A binder for this site on a bacterial mutarotase faced a mixed chemical problem: aromatic rings lay among acidic and basic side chains, across helices, strands and loops. Covering such a surface means shielding its nonpolar parts without leaving polar groups short of partners.

The target sequence: MDLDGIYDGLYNGSVRKISNSCYTIDDLINSPNDTRRGISLIFRPSSSVRKEISRFLDTLQQLDPNQYYYPESDMHVTILSIVSCYPEFNVASIHIPAYINLLQKAISDAKGFTLHFRGITASPSCVMIRGFPENNTLNDLRNNLRSIFKMSSLEHSIDKRYELQTAHSTVLRFRDRISDISRFLEILESYKDFYFGSCTVDSLEFVVNDWYLRKRNTEKLFSFSLPPGGDQLIE

The starting nanobody: QLQLVESGGGLVQAGGSMRLSCAASGFSTKAQMGWHRQAPGKQRELVAKIHRVITYYDDSVKGRFTISRDNTKNTVYLQMNSLKVEDTAVYYCAALKYSNNRAYTYWGQGTQVTVSS

Folding the sequences together gives this model.
Amino acid sequence: MDLDGIYDGLYNGSVRKISNSCYTIDDLINSPNDTRRGISLIFRPSSSVRKEISRFLDTLQQLDPNQYYYPESDMHVTILSIVSCYPEFNVASIHIPAYINLLQKAISDAKGFTLHFRGITASPSCVMIRGFPENNTLNDLRNNLRSIFKMSSLEHSIDKRYELQTAHSTVLRFRDRISDISRFLEILESYKDFYFGSCTVDSLEFVVNDWYLRKRNTEKLFSFSLPPGGDQLIE
Amino acid sequence: QLQLVESGGGLVQAGGSMRLSCAASGFSTKAQMGWHRQAPGKQRELVAKIHRVITYYDDSVKGRFTISRDNTKNTVYLQMNSLKVEDTAVYYCAALKYSNNRAYTYWGQGTQVTVSS
Repeated sequence: MDLDGIYDGLYNGSVRKISNSCYTIDDLINSPNDTRRGISLIFRPSSSVRKEISRFLDTLQQLDPNQYYYPESDMHVTILSIVSCYPEFNVASIHIPAYINLLQKAISDAKGFTLHFRGITASPSCVMIRGFPENNTLNDLRNNLRSIFKMSSLEHSIDKRYELQTAHSTVLRFRDRISDISRFLEILESYKDFYFGSCTVDSLEFVVNDWYLRKRNTEKLFSFSLPPGGDQLIE
Repeated sequence: QLQLVESGGGLVQAGGSMRLSCAASGFSTKAQMGWHRQAPGKQRELVAKIHRVITYYDDSVKGRFTISRDNTKNTVYLQMNSLKVEDTAVYYCAALKYSNNRAYTYWGQGTQVTVSS
């Protein structure tokens, strides 16, 4: 199934569930007792893309102000979740240099690439921006990461929950009942193929993070630069 | 054949009004389209864009400019009111088309708008 098909499947299934009030409210998002931490490799969209996303979120927020709307500082695309967040995770108990060494090996052949942000999709618990890599670099990078960590003795939970196949950015999480489901879904449909812009993915961040990747709960451990590729977006 | 053709530019006094047109040939009537402008020595900047019922305006033109679309003519308009000398620029029509995972921006040749004091 191609990337468009994956996103459409998620969207259509989620719209069906949301229209029937079968969506999931996140009870932990405001909890001071949520101590879940993990480690991830992420990319942060450009300022211009974040601004376009925020404009979309403002439209939804005017209708339904009580949901969780990601601030620009927290917007991200997960390249890979290395250790999924759990309450007992302690970064002081892991050998950070060993992780950096494996990451460097897996990333060493990757070049910068363009990621297009077009349209939205959803799950029963969140709204996401669709990302479309221009080439296979992201897929190749993910496969290298999967291979090297699965062959290692380092703690990881790669692919334990699911195999990440998308380049999406989660931007809204359901925190309360949706006040006007019909109008909410109408707004989603109007943005389904709206073009938010593109970014060059030339820097990846290795982070310790909470479940939501809030800036205040996220610590950058290392940053990896990707040298320029031959394929540049013409605007 | 894909083609964007702007018209409607010219000379206008500050405070005046002008309407630009962009005829789009070969593009879907649902294509995301917009107007950009470039003043001498400046970078090209987005002025307004339209996608389905969604419109966006740069803060410098919000409340003065209106973007609209006539799907029967496949034409996008930019109504410019309360024009200022700072609005002087070459105005370009832009349209997006996707091929595979890549977005391509197509540009018209541009039309000059000159606002005199």

All structures and binding outcomes here were computed, and none came from an assay. Numbering is sequential along each chain, not by an antibody scheme. Each variant was compared with the parent sequence, meaning the best design up to that point.

## Variant 1: position 32

Mutating Q to Y at position 32, in CDR1, was predicted to impair binding severely. The glutamine had rested against target Y195 and hydrogen-bonded to its backbone. Tyrosine could not be placed reliably, so loss of that bond was only a plausible explanation.

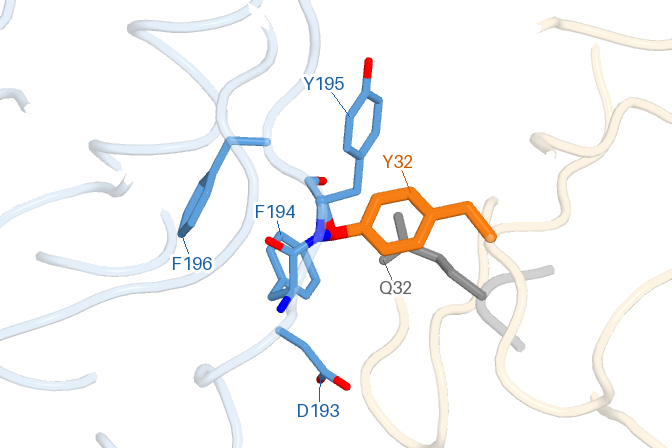
Q (gray, old) to Y (orange, new) at position 32, with target D193, F194, Y195 and F196 in blue. Dashes in these pictures mark polar contacts in a single prediction; the text follows the consensus of the predictions, so the two can differ.

## Variant 2: position 32

Q to E at position 32 was also predicted to impair binding severely, and again gave no trustworthy geometry. Glutamate has glutamine's shape but lacks its amide hydrogen-bond donor. It may have lost the bond to the target's Y195 backbone while bringing negative charge near target D193.

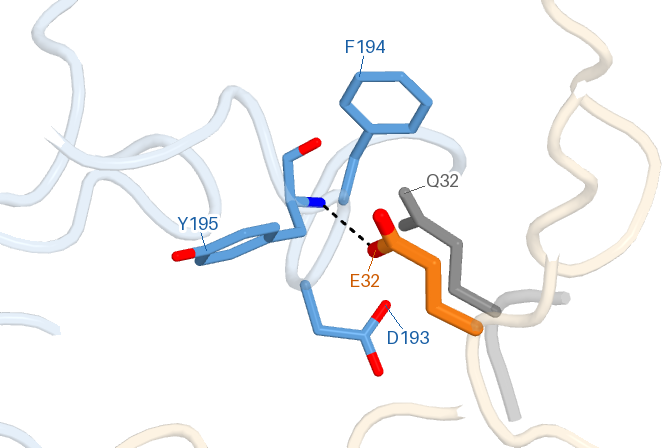
Q to E at position 32, with target D193, F194 and Y195.

## Variant 3: position 101

In CDR3, N to L at position 101 was predicted to impair binding. Both side chains lay against target F132, so the contacts did not explain the loss. An aromatic neighbor was no guarantee that a more hydrophobic residue would help.

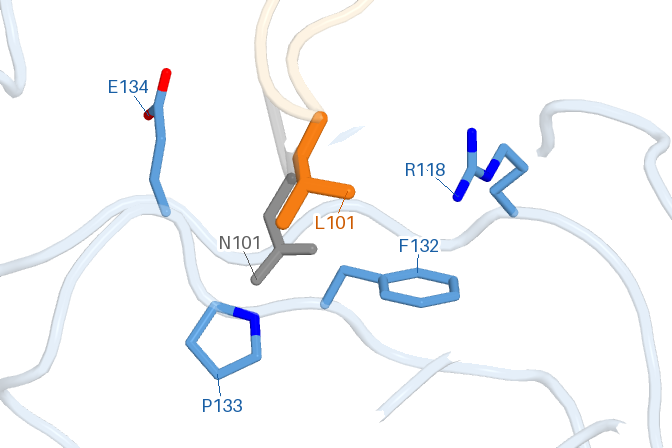
N to L at position 101, with target R118, F132, P133 and E134.

## Variant 4: position 103

Changing A to V at position 103, also in CDR3, was predicted to improve binding. Alanine had touched only target Y195, whereas valine reached target H116 as well. Its two extra methyl groups probably filled space beside those rings. V103 entered the parent sequence.

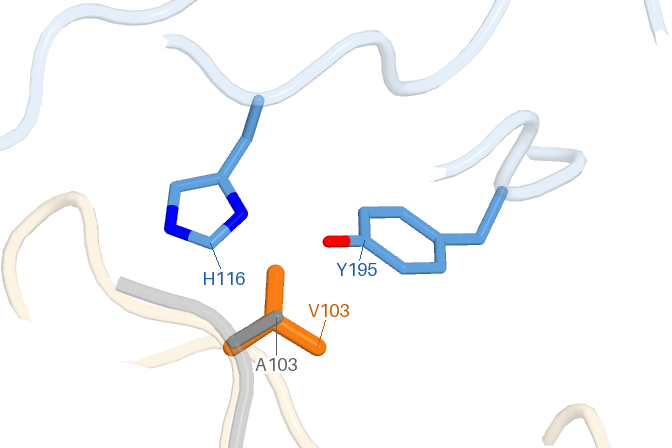
A to V at position 103, with target H116 and Y195.

## Variant 5: position 98

Y to Q at position 98, in CDR3, left predicted binding essentially unchanged. Glutamine kept tyrosine's contact with target R118 and added a hydrogen bond to it, while binder N101 gained contact with target F132 and a bond to the P133 backbone. These gains may have offset losing the ring. The parent sequence kept Y98.

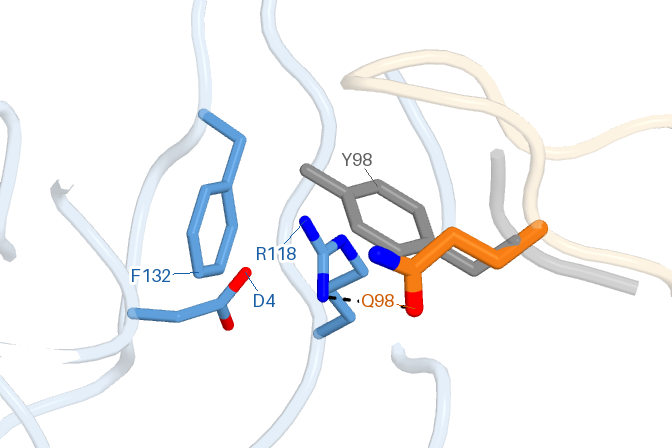
Y to Q at position 98, with target D4, R118 and F132.

## Variant 6: position 102

The CDR3 mutation R to H at position 102 was predicted to impair binding. Histidine still touched target E134, but arginine's salt bridge to it disappeared. A shorter, mostly neutral side chain was probably a poorer partner for that carboxylate.

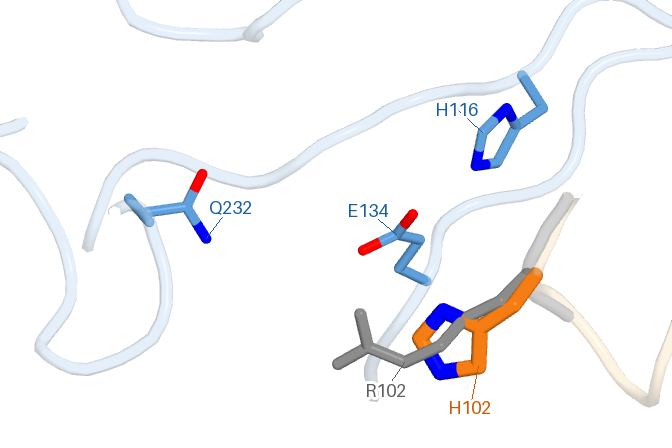
R to H at position 102, with target H116, E134 and Q232.

## Variant 7: position 51

In CDR2, H to Q at position 51 was predicted to improve binding. Histidine had hydrogen-bonded to target D193 and touched both it and F194. Glutamine stayed against F194 and bonded to the target backbone at D193 and Y195.

A flexible amide can donate and accept hydrogen bonds at once, which likely suited this loop. That apparently outweighed two lost contacts, binder Q32 with target F194 and binder R52 with target S190. Q51 was carried forward alongside V103.

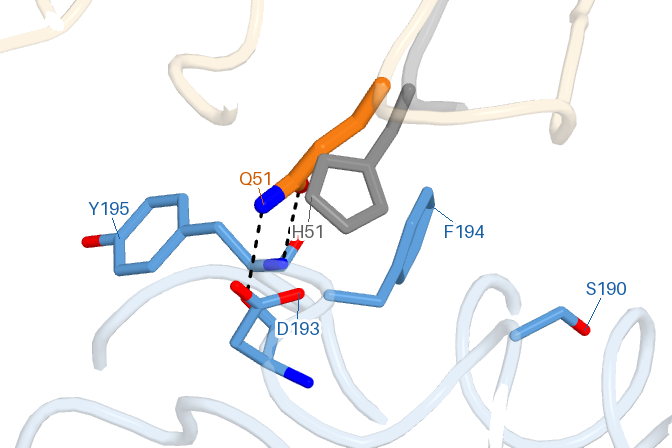
H to Q at position 51, with target S190, D193, F194 and Y195.

## Variant 8: position 49

K to Y at position 49, in CDR2, was predicted to impair binding greatly. Lysine had formed a salt bridge with target E52. Tyrosine hydrogen-bonded to that glutamate and leaned on both it and target F194, but the added contacts seemingly could not replace the charge pair.

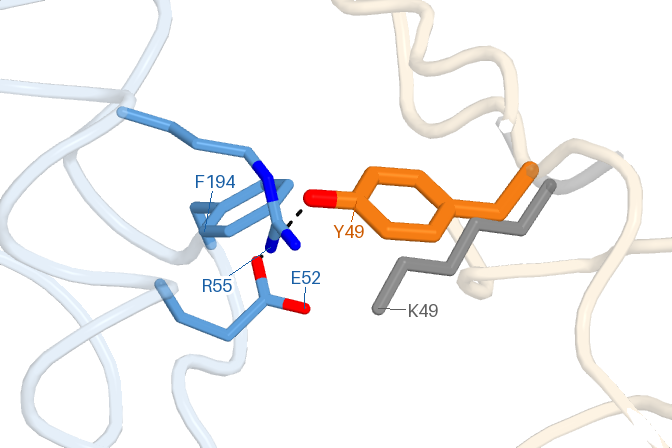
K to Y at position 49, with target E52, R55 and F194.

## Variant 9: position 98

Mutating Y to D at position 98 was predicted to impair binding. In the current parent sequence, tyrosine touched target R118 and hydrogen-bonded to it. Aspartate kept contact and formed a salt bridge, but the cost of stripping water from a short, charged side chain may have exceeded that gain.

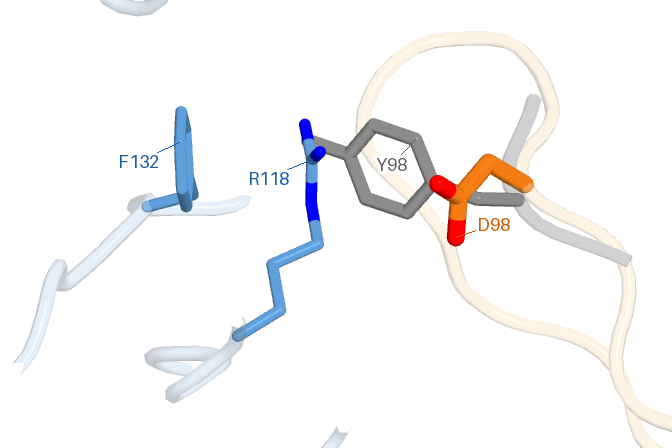
Y to D at position 98, with target R118 and F132.

## Variant 10: position 54

The CDR2 mutation I to L at position 54 was predicted to impair binding. Both isomers sat against target Y191 and F194, while binder Y98 traded its hydrogen bond to target R118 for contact with Y195. Isoleucine's branching may have fitted better, although the contacts did not settle the cause.

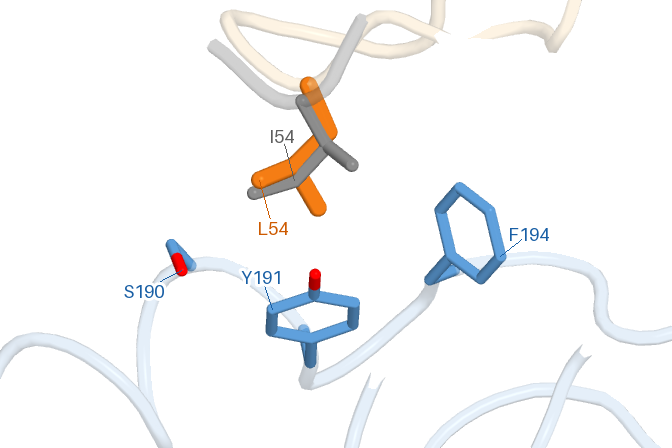
I to L at position 54, with target S190, Y191 and F194.

## Variant 11: position 102

R to T at position 102 was predicted to impair binding. Arginine touched target E134, without a salt bridge in this model of the parent sequence. Threonine kept that contact and hydrogen-bonded to target H116 and E134.

Nearby, binder Y98 exchanged its bond to target R118 for one to the D193 backbone and touched Y195. The backbone of binder N100 bonded to target R118, and binder N101 lost contact with target E134. Together with the histidine result, this suggested that arginine's charge or reach mattered more than extra hydrogen bonds.

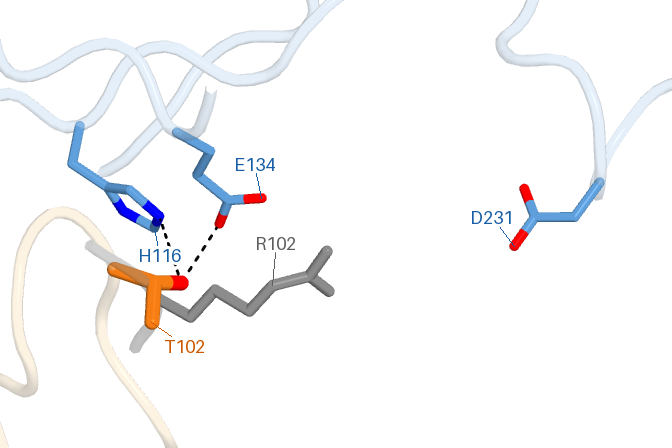
R to T at position 102, with target H116, E134 and D231.

## Variant 12: position 56

With Y to F at position 56, in CDR2, predicted binding stayed about the same. Either ring lay against target R55, suggesting that the hydroxyl contributed little. Binder Y98 also gained contact with target Y195 and lost its bond to R118. The parent sequence retained Y56.

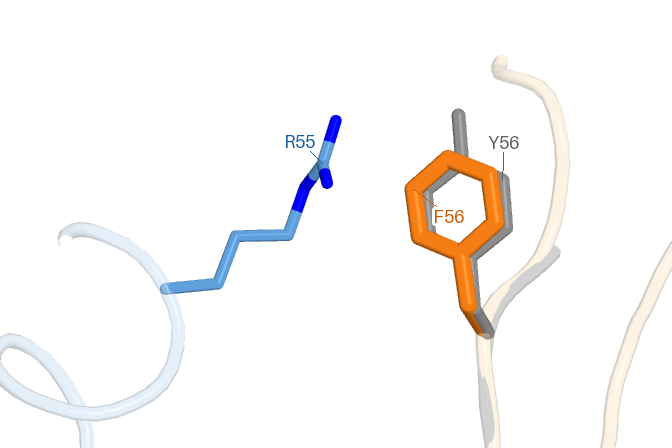
Y to F at position 56, with target R55.

## Variant 13: position 49

Changing K to M at position 49 was predicted to impair binding sharply. The salt bridge to target E52 vanished, and methionine only grazed target F194. Binder Q32 gained contact with target Y195, and binder R102 bonded to the target's Q232 backbone, without making up the difference. Since methionine approximates lysine's shape, this pointed, as tyrosine had, to the missing charge.

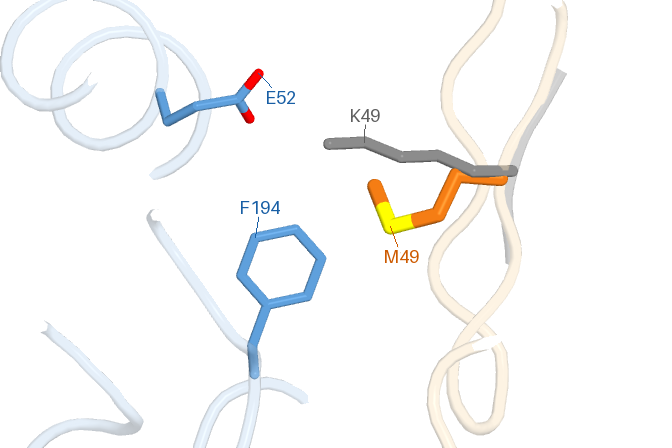
K to M at position 49, with target E52 and F194.

## Variant 14: position 52

R to L at position 52, in the binder's CDR2, was predicted to impair binding greatly. Arginine had formed a salt bridge with target D193, whereas leucine merely brushed target S190. It apparently offered too little packing to compensate for the lost charge pair.

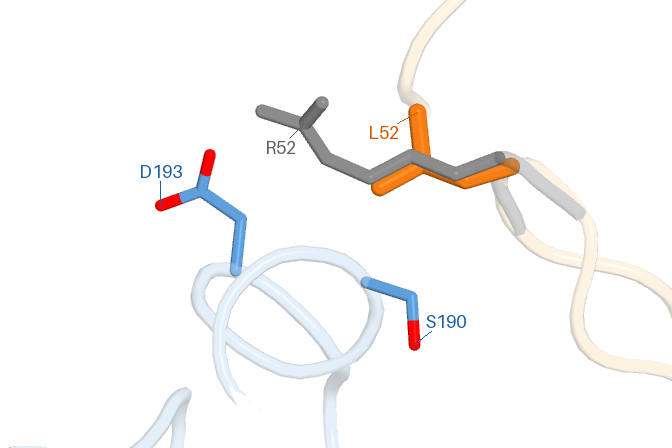
R to L at position 52, with target S190 and D193.

## Variant 15: position 98

Y to W at position 98 was predicted to improve binding. Tryptophan gave up tyrosine's hydrogen bond to target R118 but spread across target H116, R118 and F132. Binder N101 shifted its contact from target E134 to F132.

The broad indole probably covered this patch of rings and arginine more fully than tyrosine, glutamine or aspartate could. W98 joined the parent sequence.

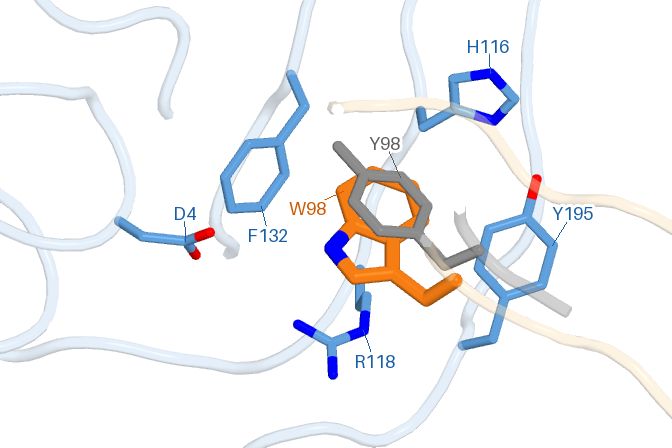
Y to W at position 98, with target D4, H116, R118, F132 and Y195.

## Variant 16: position 32

On the updated parent sequence, Q to Y at position 32 was predicted to impair binding. Glutamine's hydrogen bond to the target's Y195 backbone was lost, and tyrosine found no consistent partner. The penalty was milder than before, but again suggested a preference for a neutral amide here.

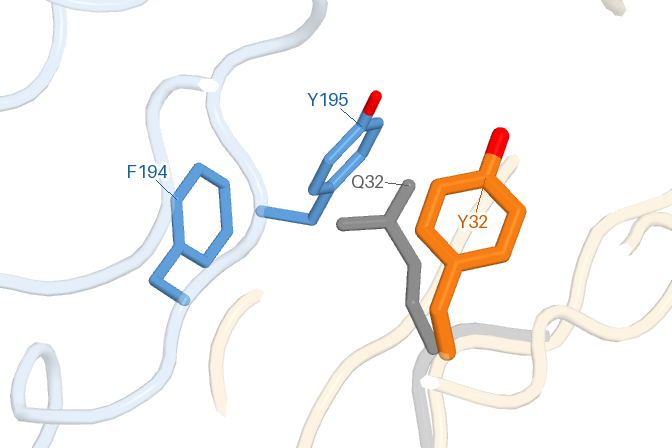
Q to Y at position 32, with target F194 and Y195.

## The resulting design

The best design combined A to V at position 103, H to Q at position 51 and Y to W at position 98. It was predicted to bind far better than the starting nanobody, with a confidently modelled interface.

Its sequence: QLQLVESGGGLVQAGGSMRLSCAASGFSTKAQMGWHRQAPGKQRELVAKIQRVITYYDDSVKGRFTISRDNTKNTVYLQMNSLKVEDTAVYYCAALKWSNNRVYTYWGQGTQVTVSS

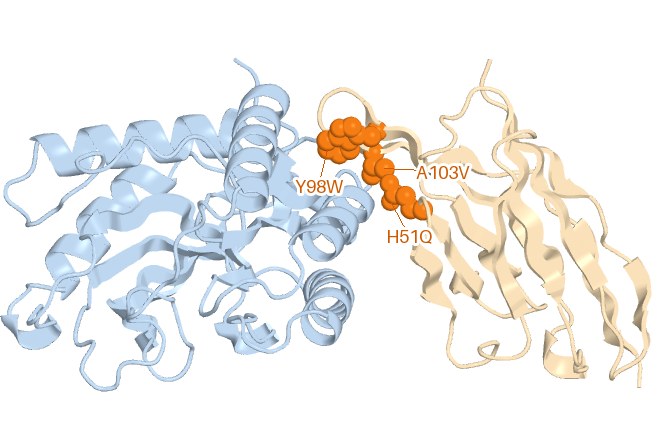
The whole final complex, with the target pale blue, the binder pale orange and side chains that differ from the start as orange spheres.

## What the predictions favored

The predictions favored positive binder side chains facing the target's acids: K49 against E52, R52 against D193, and R102 against E134 and, in the final model, D231. They also favored glutamines at binder positions 32 and 51, bonding to the backbone of the target's D193 to Y195 loop.

For packing, the preferred binder residues were a broad W98 over target H116, R118 and F132, a compact, branched V103 against H116 and Y195, and I54 against Y191 and F194. Binder position 56 accepted either tyrosine or phenylalanine.

The changes to avoid were, above all, removing the charge at binder position 49 or 52 and replacing Q32. The predictions also disfavored histidine or threonine at 102, aspartate at 98, and leucine at 54 or 101, even where the new side chain added a hydrogen bond or salt bridge.